# A nanobody against a bacterial DUF1330 domain-containing protein

Target sequence: MIETLVGLHVVDAEVYAEYRRRMTPLLQSVGGGFRYDFEISQTLKAETPETINRLFIITFPNPKAREEFFKDSTYLEIKQALFERGVAATTIIAEYSRGSENQSEEEANSTRS

Starting nanobody (both chains are numbered sequentially): QVQLVESGGGSVQAGGSLRLSCAASGNISRIAVLGWFRQAPGKEREGVAALFLRRDSTYYADSVKGRFTVSLDNAKNTVYLQMNSLKPEDTALYYCAATRSQLAYGLFGAWLMDYWGQGTQVTVSA

In silico complex, binder last:
């Protein structure tokens, strides 16, 4: 699993909610999903300048699935119609690989480093 | 929406210099990161250098620090990569790339980019 911690400055909550409704089936179709999803009441510290009022972890099974999702023409239409209106800024906070519960995944991660 | 066109690649002897250019056009006002990647045959595409435009800072891969310099000409919307003290290991296809996303400090990777150029070949002979 590869995962990205994302902060957004959402400026239109209804438009952003529609974006999430439209994109979620496409995300699921490549094996992706959201693990954590928060509305942020207050930011106490941020090293980057943009406002963050939404925070989530988006996950994909592998880099190919992530690429397929973000290059998909239907997704790009949804992004242009909704995401770009509802979101003033995107901040990528972190990315990482997540192991599975069985031991072979953790040993594979060790040998890759 | 955004077009990136690289130029300045070529062949040079080890110890030589080249300057790559990347002209950006289209809807570029919201670009947050402009940078350079390279890919040698049979290898993964790797980050080389980047400008973080919203915070006026730079990134360099350890393998190029002190030898490569990234810069921007705002009037021409052109990012440059000055490559000095070139080594055979620098031989690769060099790509200009950009994203509209702000990236946390220390984060730079190919999967984070929204736009790519076609690449320009750099060949460094021994």

All structures here are models, and every verdict on binding is a prediction drawn from them rather than a measurement.

## Round 1: Ser101→Asp

Ser101→Asp, in the nanobody's CDR3, is predicted to be tolerated, with no real gain or loss. Serine lies against the target's Ile92, and aspartate reaches Thr90 as well, while the nanobody's Arg30 picks up a salt bridge to target Glu84. These additions bring no net benefit, so the starting design remains the running best.

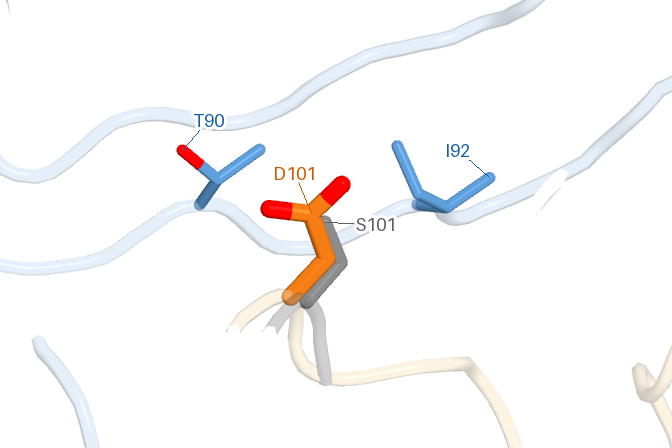
Ser101→Asp beside target Thr90 and Ile92, with the old side chain gray, the new one orange and target residues blue, as in all close-ups. Each close-up shows one of several predicted models, with close polar atoms joined by dashes; only those that persist from model to model count as bonds in the text.

## Round 2: Leu107→Met

With Leu107→Met, also in CDR3, computed binding goes down. Leucine rests on Ile92 in a target strand, whereas methionine stretches along Ile92, Ile93, Ala94 and Glu95. The wider reach does not help, perhaps because a flexible chain fits less snugly than branched leucine, which stays.

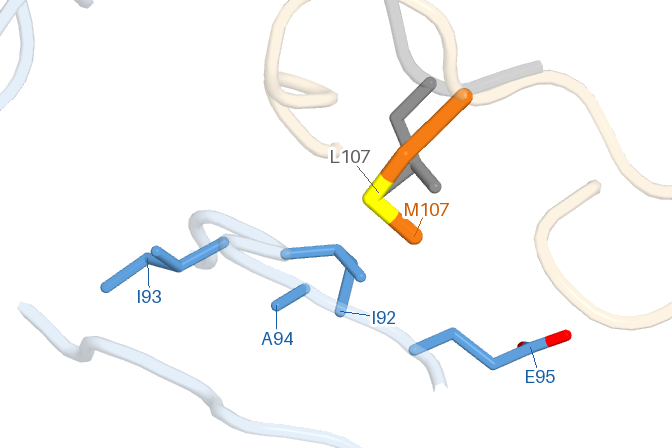
Leu107→Met with target Ile92, Ile93, Ala94 and Glu95.

## Round 3: Leu103→Lys

The CDR3 swap Leu103→Lys ranks level with the running best. The nanobody docks differently: in place of leucine's contact with target Ile92, lysine forms a salt bridge with Glu50, and its backbone hydrogen-bonds to those of Ala88 and Thr90. This amounts to an alternative arrangement with no advantage, and it is not kept.

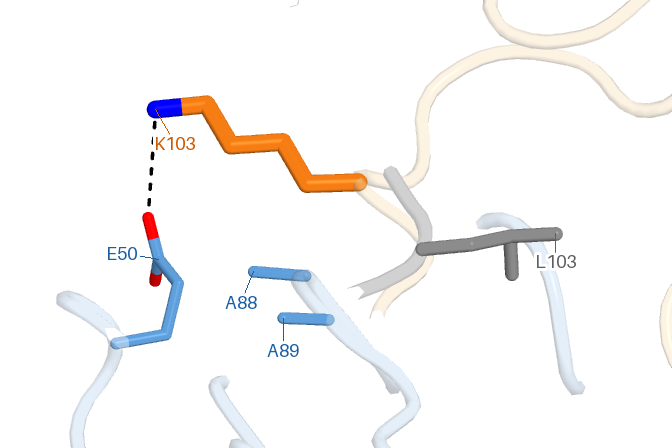
Leu103→Lys, with the old binder overlaid on the new pose, near target Glu50, Ala88 and Ala89.

## Round 4: Tyr105→Gln

Tyr105→Gln in CDR3 leaves computed binding essentially unchanged. Tyrosine leans on Glu47, in a target loop, and hydrogen-bonds to it through the nanobody's backbone. Glutamine keeps only the bond, which suggests that the ring contributes little. Tyrosine remains for the next round.

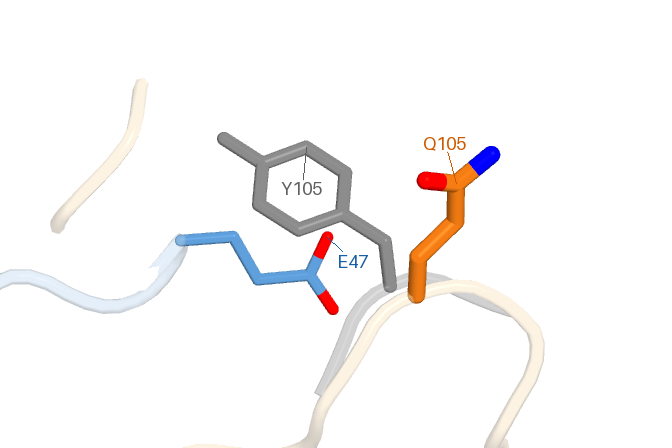
Tyr105→Gln next to target Glu47.

## Round 5: Leu107→Trp

The calculation strongly disfavors Leu107→Trp. Leucine sits against target Ile92, but with tryptophan the model finds no reliable docking, so there are no new contacts to interpret. The large ring system may simply not fit, and the swap is dropped.

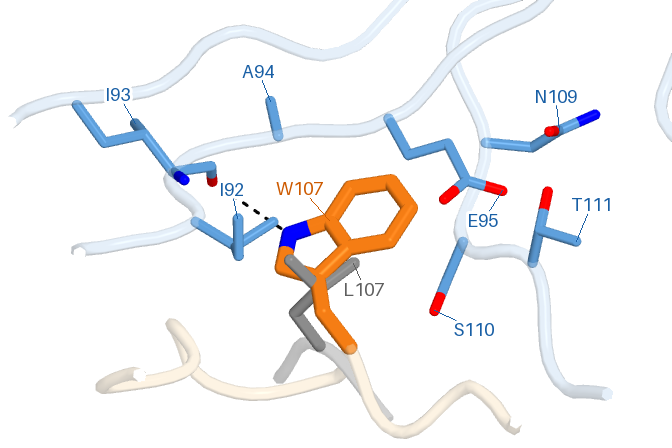
Leu107→Trp with target residues including Ile92, Ile93, Ala94 and Glu95.

## Round 6: Tyr105→His

Tyr105→His is predicted to be neutral. Like glutamine, histidine preserves the backbone hydrogen bond to target Glu47 without tyrosine's side-chain contact, and the nanobody's Gln102 also slips off target Thr48. Neither loss appears to matter much, and the running best is unchanged.

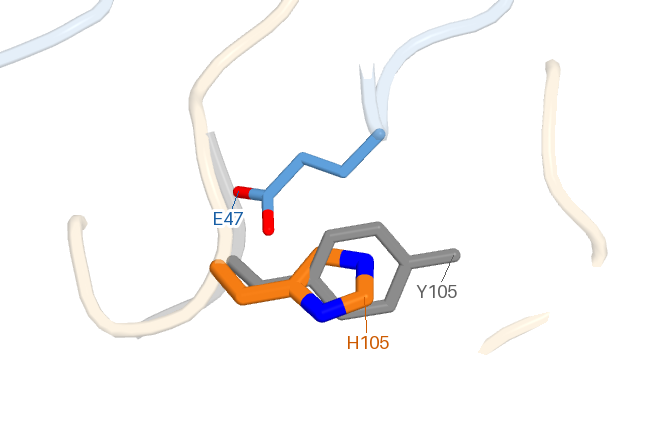
Tyr105→His next to target Glu47.

## Round 7: Ser101→Arg

The modelled interaction gets weaker with Ser101→Arg, so serine stays. Arginine adds target Thr90 to serine's contact with Ile92, just as aspartate did at no cost. The contacts therefore do not explain the difference, though arginine's length or positive charge, right beside the nanobody's Arg100, could.

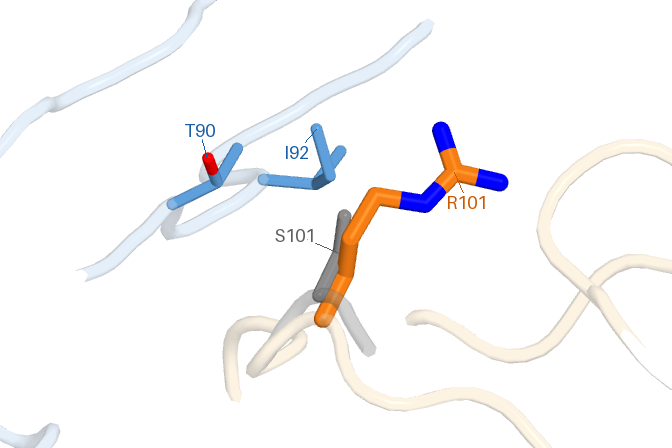
Ser101→Arg beside target Thr90 and Ile92.

## Round 8: Leu103→Ile

Leu103→Ile ranks lower and is set aside. Leucine sits firmly on target Ile92, while isoleucine only grazes Ile92 and Thr48, and the neighboring nanobody Gln102 loses its hold on Thr48. The two side chains are isomers, so shape is the likely issue: branching closer to the backbone seems to suit this pose poorly.

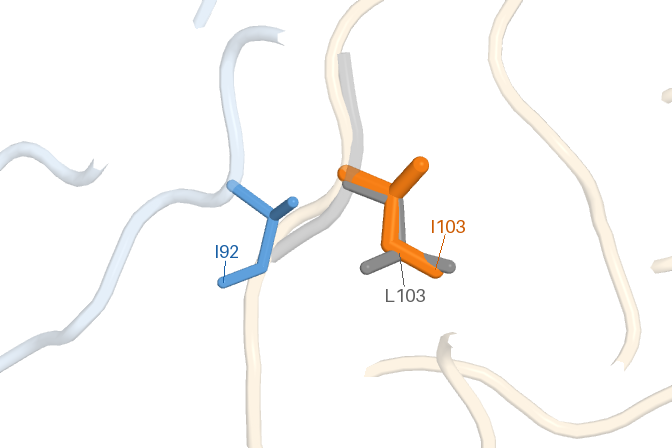
Leu103→Ile beside target Ile92.

## Round 9: Tyr105→Pro

Tyr105→Pro is favored by the calculation and becomes the running best. Proline still nestles against target Glu47 but, having no amide hydrogen, gives up the backbone hydrogen bond. Since no contact is gained, the benefit may come from proline's ring holding CDR3 in a suitable shape, something tyrosine, glutamine and histidine cannot do in the same way.

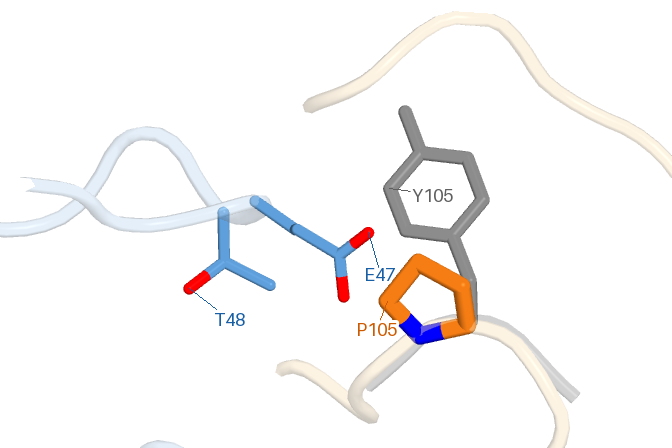
Tyr105→Pro with target Glu47 and Thr48.

## Round 10: Pro105→Lys

Computed binding goes down with Pro105→Lys. The backbone hydrogen bond to target Glu47 returns, but proline's snug contact is lost, and lysine forms no salt bridge with the glutamate. This fits the idea that rigidity matters more here than the bond, and proline is retained.

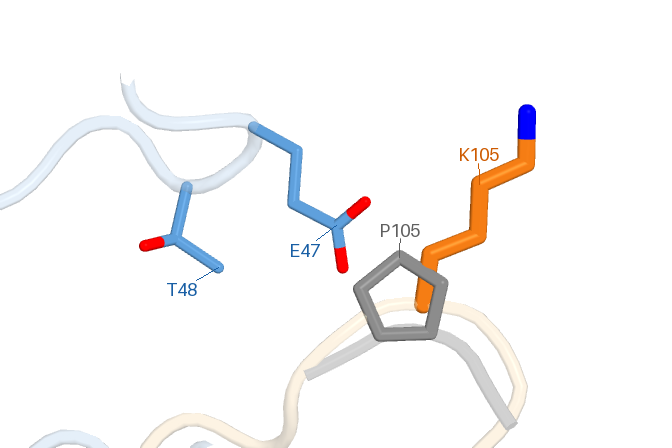
Pro105→Lys with target Glu47 and Thr48.

## Round 11: Leu107→Met

Leu107→Met, now in the Pro105 design, is predicted to be severely damaging. Methionine again spreads beyond leucine's partner, target Ile92, this time to Ala94 and Glu95. The contacts do not reveal why the penalty is steeper than before. Leucine stays.

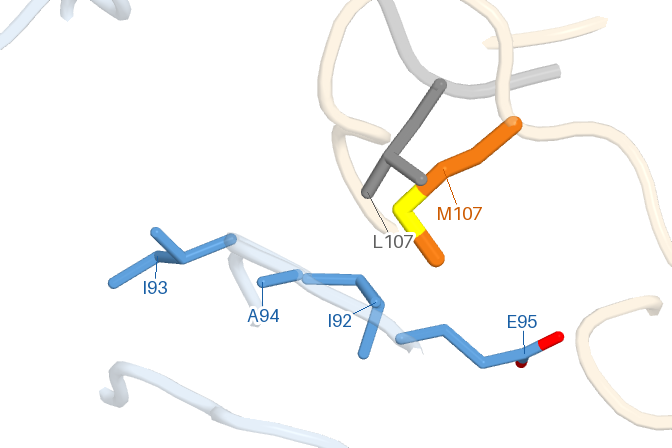
Leu107→Met in the Pro105 design, with target Ile92, Ile93, Ala94 and Glu95.

## Round 12: Leu107→Ala

Leu107→Ala ranks far lower and is discarded. Without leucine against target Ile92, the model cannot place the nanobody with confidence. A methyl group is probably too short to cover that hydrophobic surface. Taken with tryptophan and methionine, this points to a narrow requirement for both size and shape.

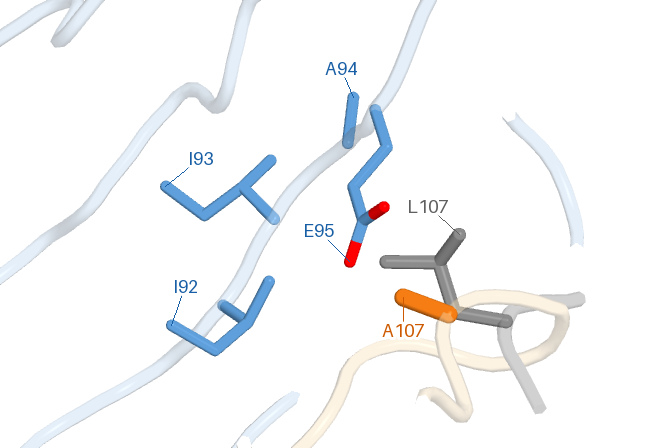
Leu107→Ala with target Ile92, Ile93, Ala94 and Glu95.

## Round 13: Arg55→Ile

With Arg55→Ile in CDR2, the modelled interaction gets stronger, and this design takes over as the running best. Arginine only brushes the target loop at Glu47, Thr48 and Pro49. Isoleucine settles against Thr48 and Pro49 as the nanobody adjusts its position. A compact nonpolar side chain plausibly suits the threonine methyl and proline ring better than a long, charged one.

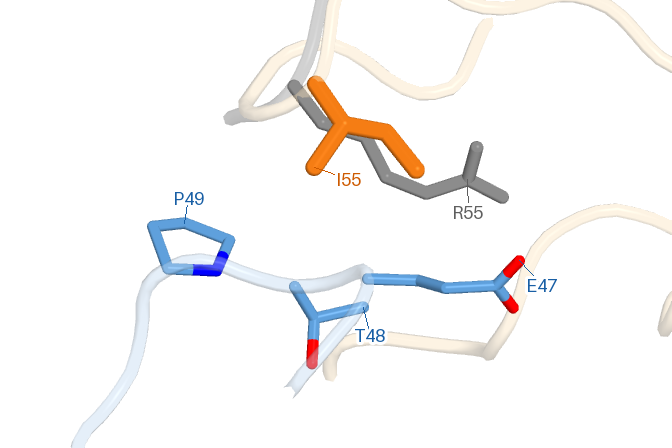
Arg55→Ile at target Glu47, Thr48 and Pro49.

## Round 14: Leu107→Glu

The calculation disfavors Leu107→Glu. In the running best, leucine now spans target Ile92, Ala94 and Glu95. Glutamate, in a somewhat displaced pose, keeps Ala94 and hydrogen-bonds to the Glu95 backbone but leaves Ile92. The polar bond apparently cannot repay the lost hydrophobic contact, and a negative charge near Glu95 may add to the cost. Leucine is kept.

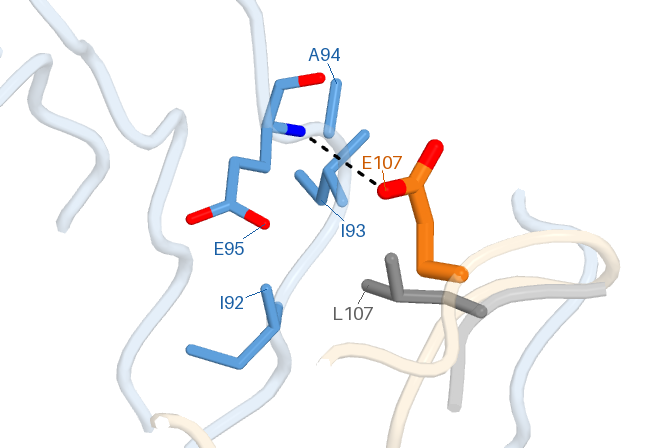
Leu107→Glu with target Ile92, Ile93, Ala94 and Glu95.

## Round 15: Gly109→Leu

Gly109→Leu in CDR3 is predicted to be advantageous and is carried forward in the running best. Glycine hardly reaches target Glu95, whereas leucine lies against it, presumably along the nonpolar stem of the glutamate. Filling that space seems to outweigh the loss of contact between the nanobody's Leu107 and target Ala94.

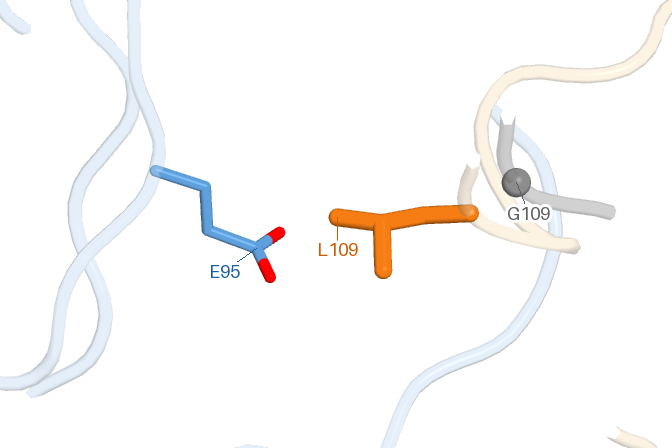
Gly109→Leu next to target Glu95.

## Round 16: Gln102→Tyr

Gln102→Tyr, in CDR3, ranks lower, so glutamine stays. Both residues hydrogen-bond backbone to backbone with target Thr90 and Ile92, and both contact Thr48, Glu50 and Thr91. Tyrosine also reaches Pro49 and Ala89, and the nanobody's Leu107 regains target Ala94, but its Ile55 loses target Thr48. The ring may be crowding the loop that Ile55 rests on.

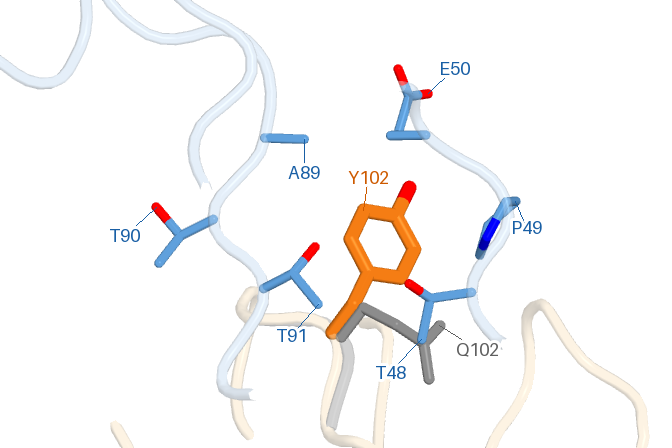
Gln102→Tyr among target Thr48, Pro49, Glu50, Ala89, Thr90 and Thr91.

## Round 17: Leu112→Ala

Computed binding holds steady with Leu112→Ala in CDR3. Leucine touches target Ile92, which alanine scarcely reaches. The nanobody's Trp111 trades target Phe70 for Ile92, and its Leu107 picks up target Ala94, so the neighbors may be compensating. With nothing gained overall, the swap is not adopted.

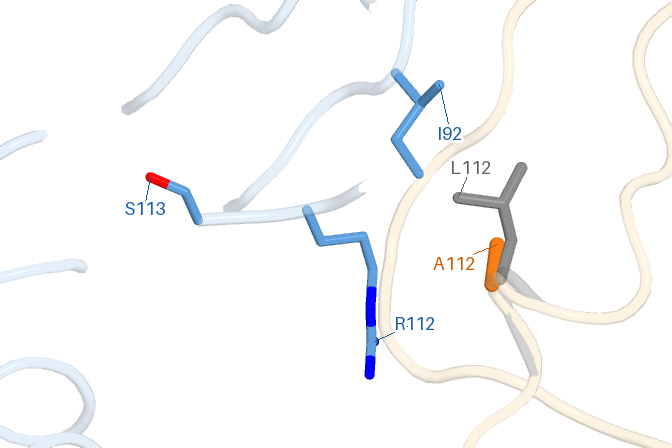
Leu112→Ala with target Ile92, Arg112 and Ser113.

## Round 18: Ala110→Gly

The CDR3 swap Ala110→Gly is predicted to be tolerated, making no appreciable difference. Neither residue has a lasting contact with the target, so the methyl group looks dispensable. The running best keeps alanine.

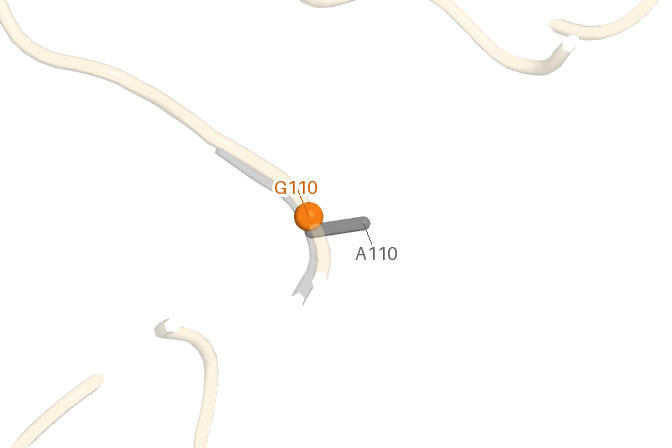
Ala110→Gly, with no target residue close enough to be drawn.

## Round 19: Ser101→Gly

With Ser101→Gly, the modelled interaction gets much weaker, and serine is retained. Serine now rests on target Thr90, which glycine only skims. Although the nanobody's Leu107 gains target Ala94, its Arg100 loses the salt bridge to target Glu84 and its Trp111 leaves target Phe70. Such scattered losses suggest that glycine loosens the whole loop.

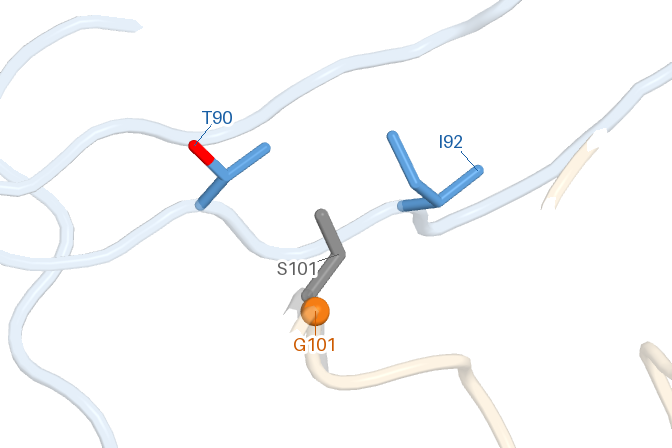
Ser101→Gly beside target Thr90 and Ile92.

## The final design

The best design overall carries Tyr105→Pro, Arg55→Ile and Gly109→Leu. It ranks far higher than the starting nanobody, and its interface is predicted with confidence.

Final sequence: QVQLVESGGGSVQAGGSLRLSCAASGNISRIAVLGWFRQAPGKEREGVAALFLRIDSTYYADSVKGRFTVSLDNAKNTVYLQMNSLKPEDTALYYCAATRSQLAPGLFLAWLMDYWGQGTQVTVSA

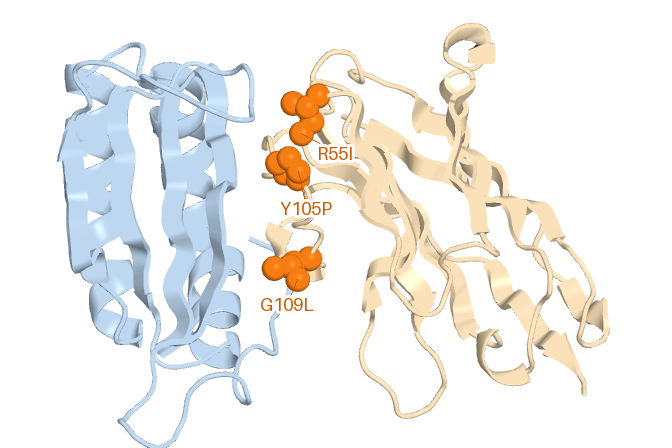
The final complex, with the target pale blue, the nanobody pale orange and the side chains that differ from the start as orange spheres.

## What this target wants from a binder

The predictions favor a CDR3 that pairs with the target strand running from Thr90 to Glu95. The nanobody's Gln102 and Ala104 supply the backbone hydrogen bonds, while its Leu103, Leu107 and Leu112 gather around target Ile92. Leucine at 107 looks especially important, since every replacement ranks lower. Leucine is also preferred to isoleucine at 103, whereas 112 tolerates alanine. Position 101 does best with a short polar side chain, serine or aspartate.

Around this core, the calculation favors compact nonpolar residues on the nanobody: Ile55 against target Thr48 and Pro49, Pro105 against target Glu47, and Leu109 against target Glu95. The model also shows salt bridges from nanobody Arg54 and Arg100 to target Glu50 and Glu84, respectively. The nanobody's Trp111 lies against target Thr4, Arg66, Phe70 and Glu95, hydrogen-bonding to the last. None of those three nanobody residues was swapped, so their importance is inferred from the structure alone.

The predictions argue against glycine or arginine at nanobody position 101, tyrosine at 102, lysine in place of Pro105, and changes to Leu107. Touching more of the target is no guarantee of better computed binding, and the swaps favored here appear to work by fitting closely or steadying the loop.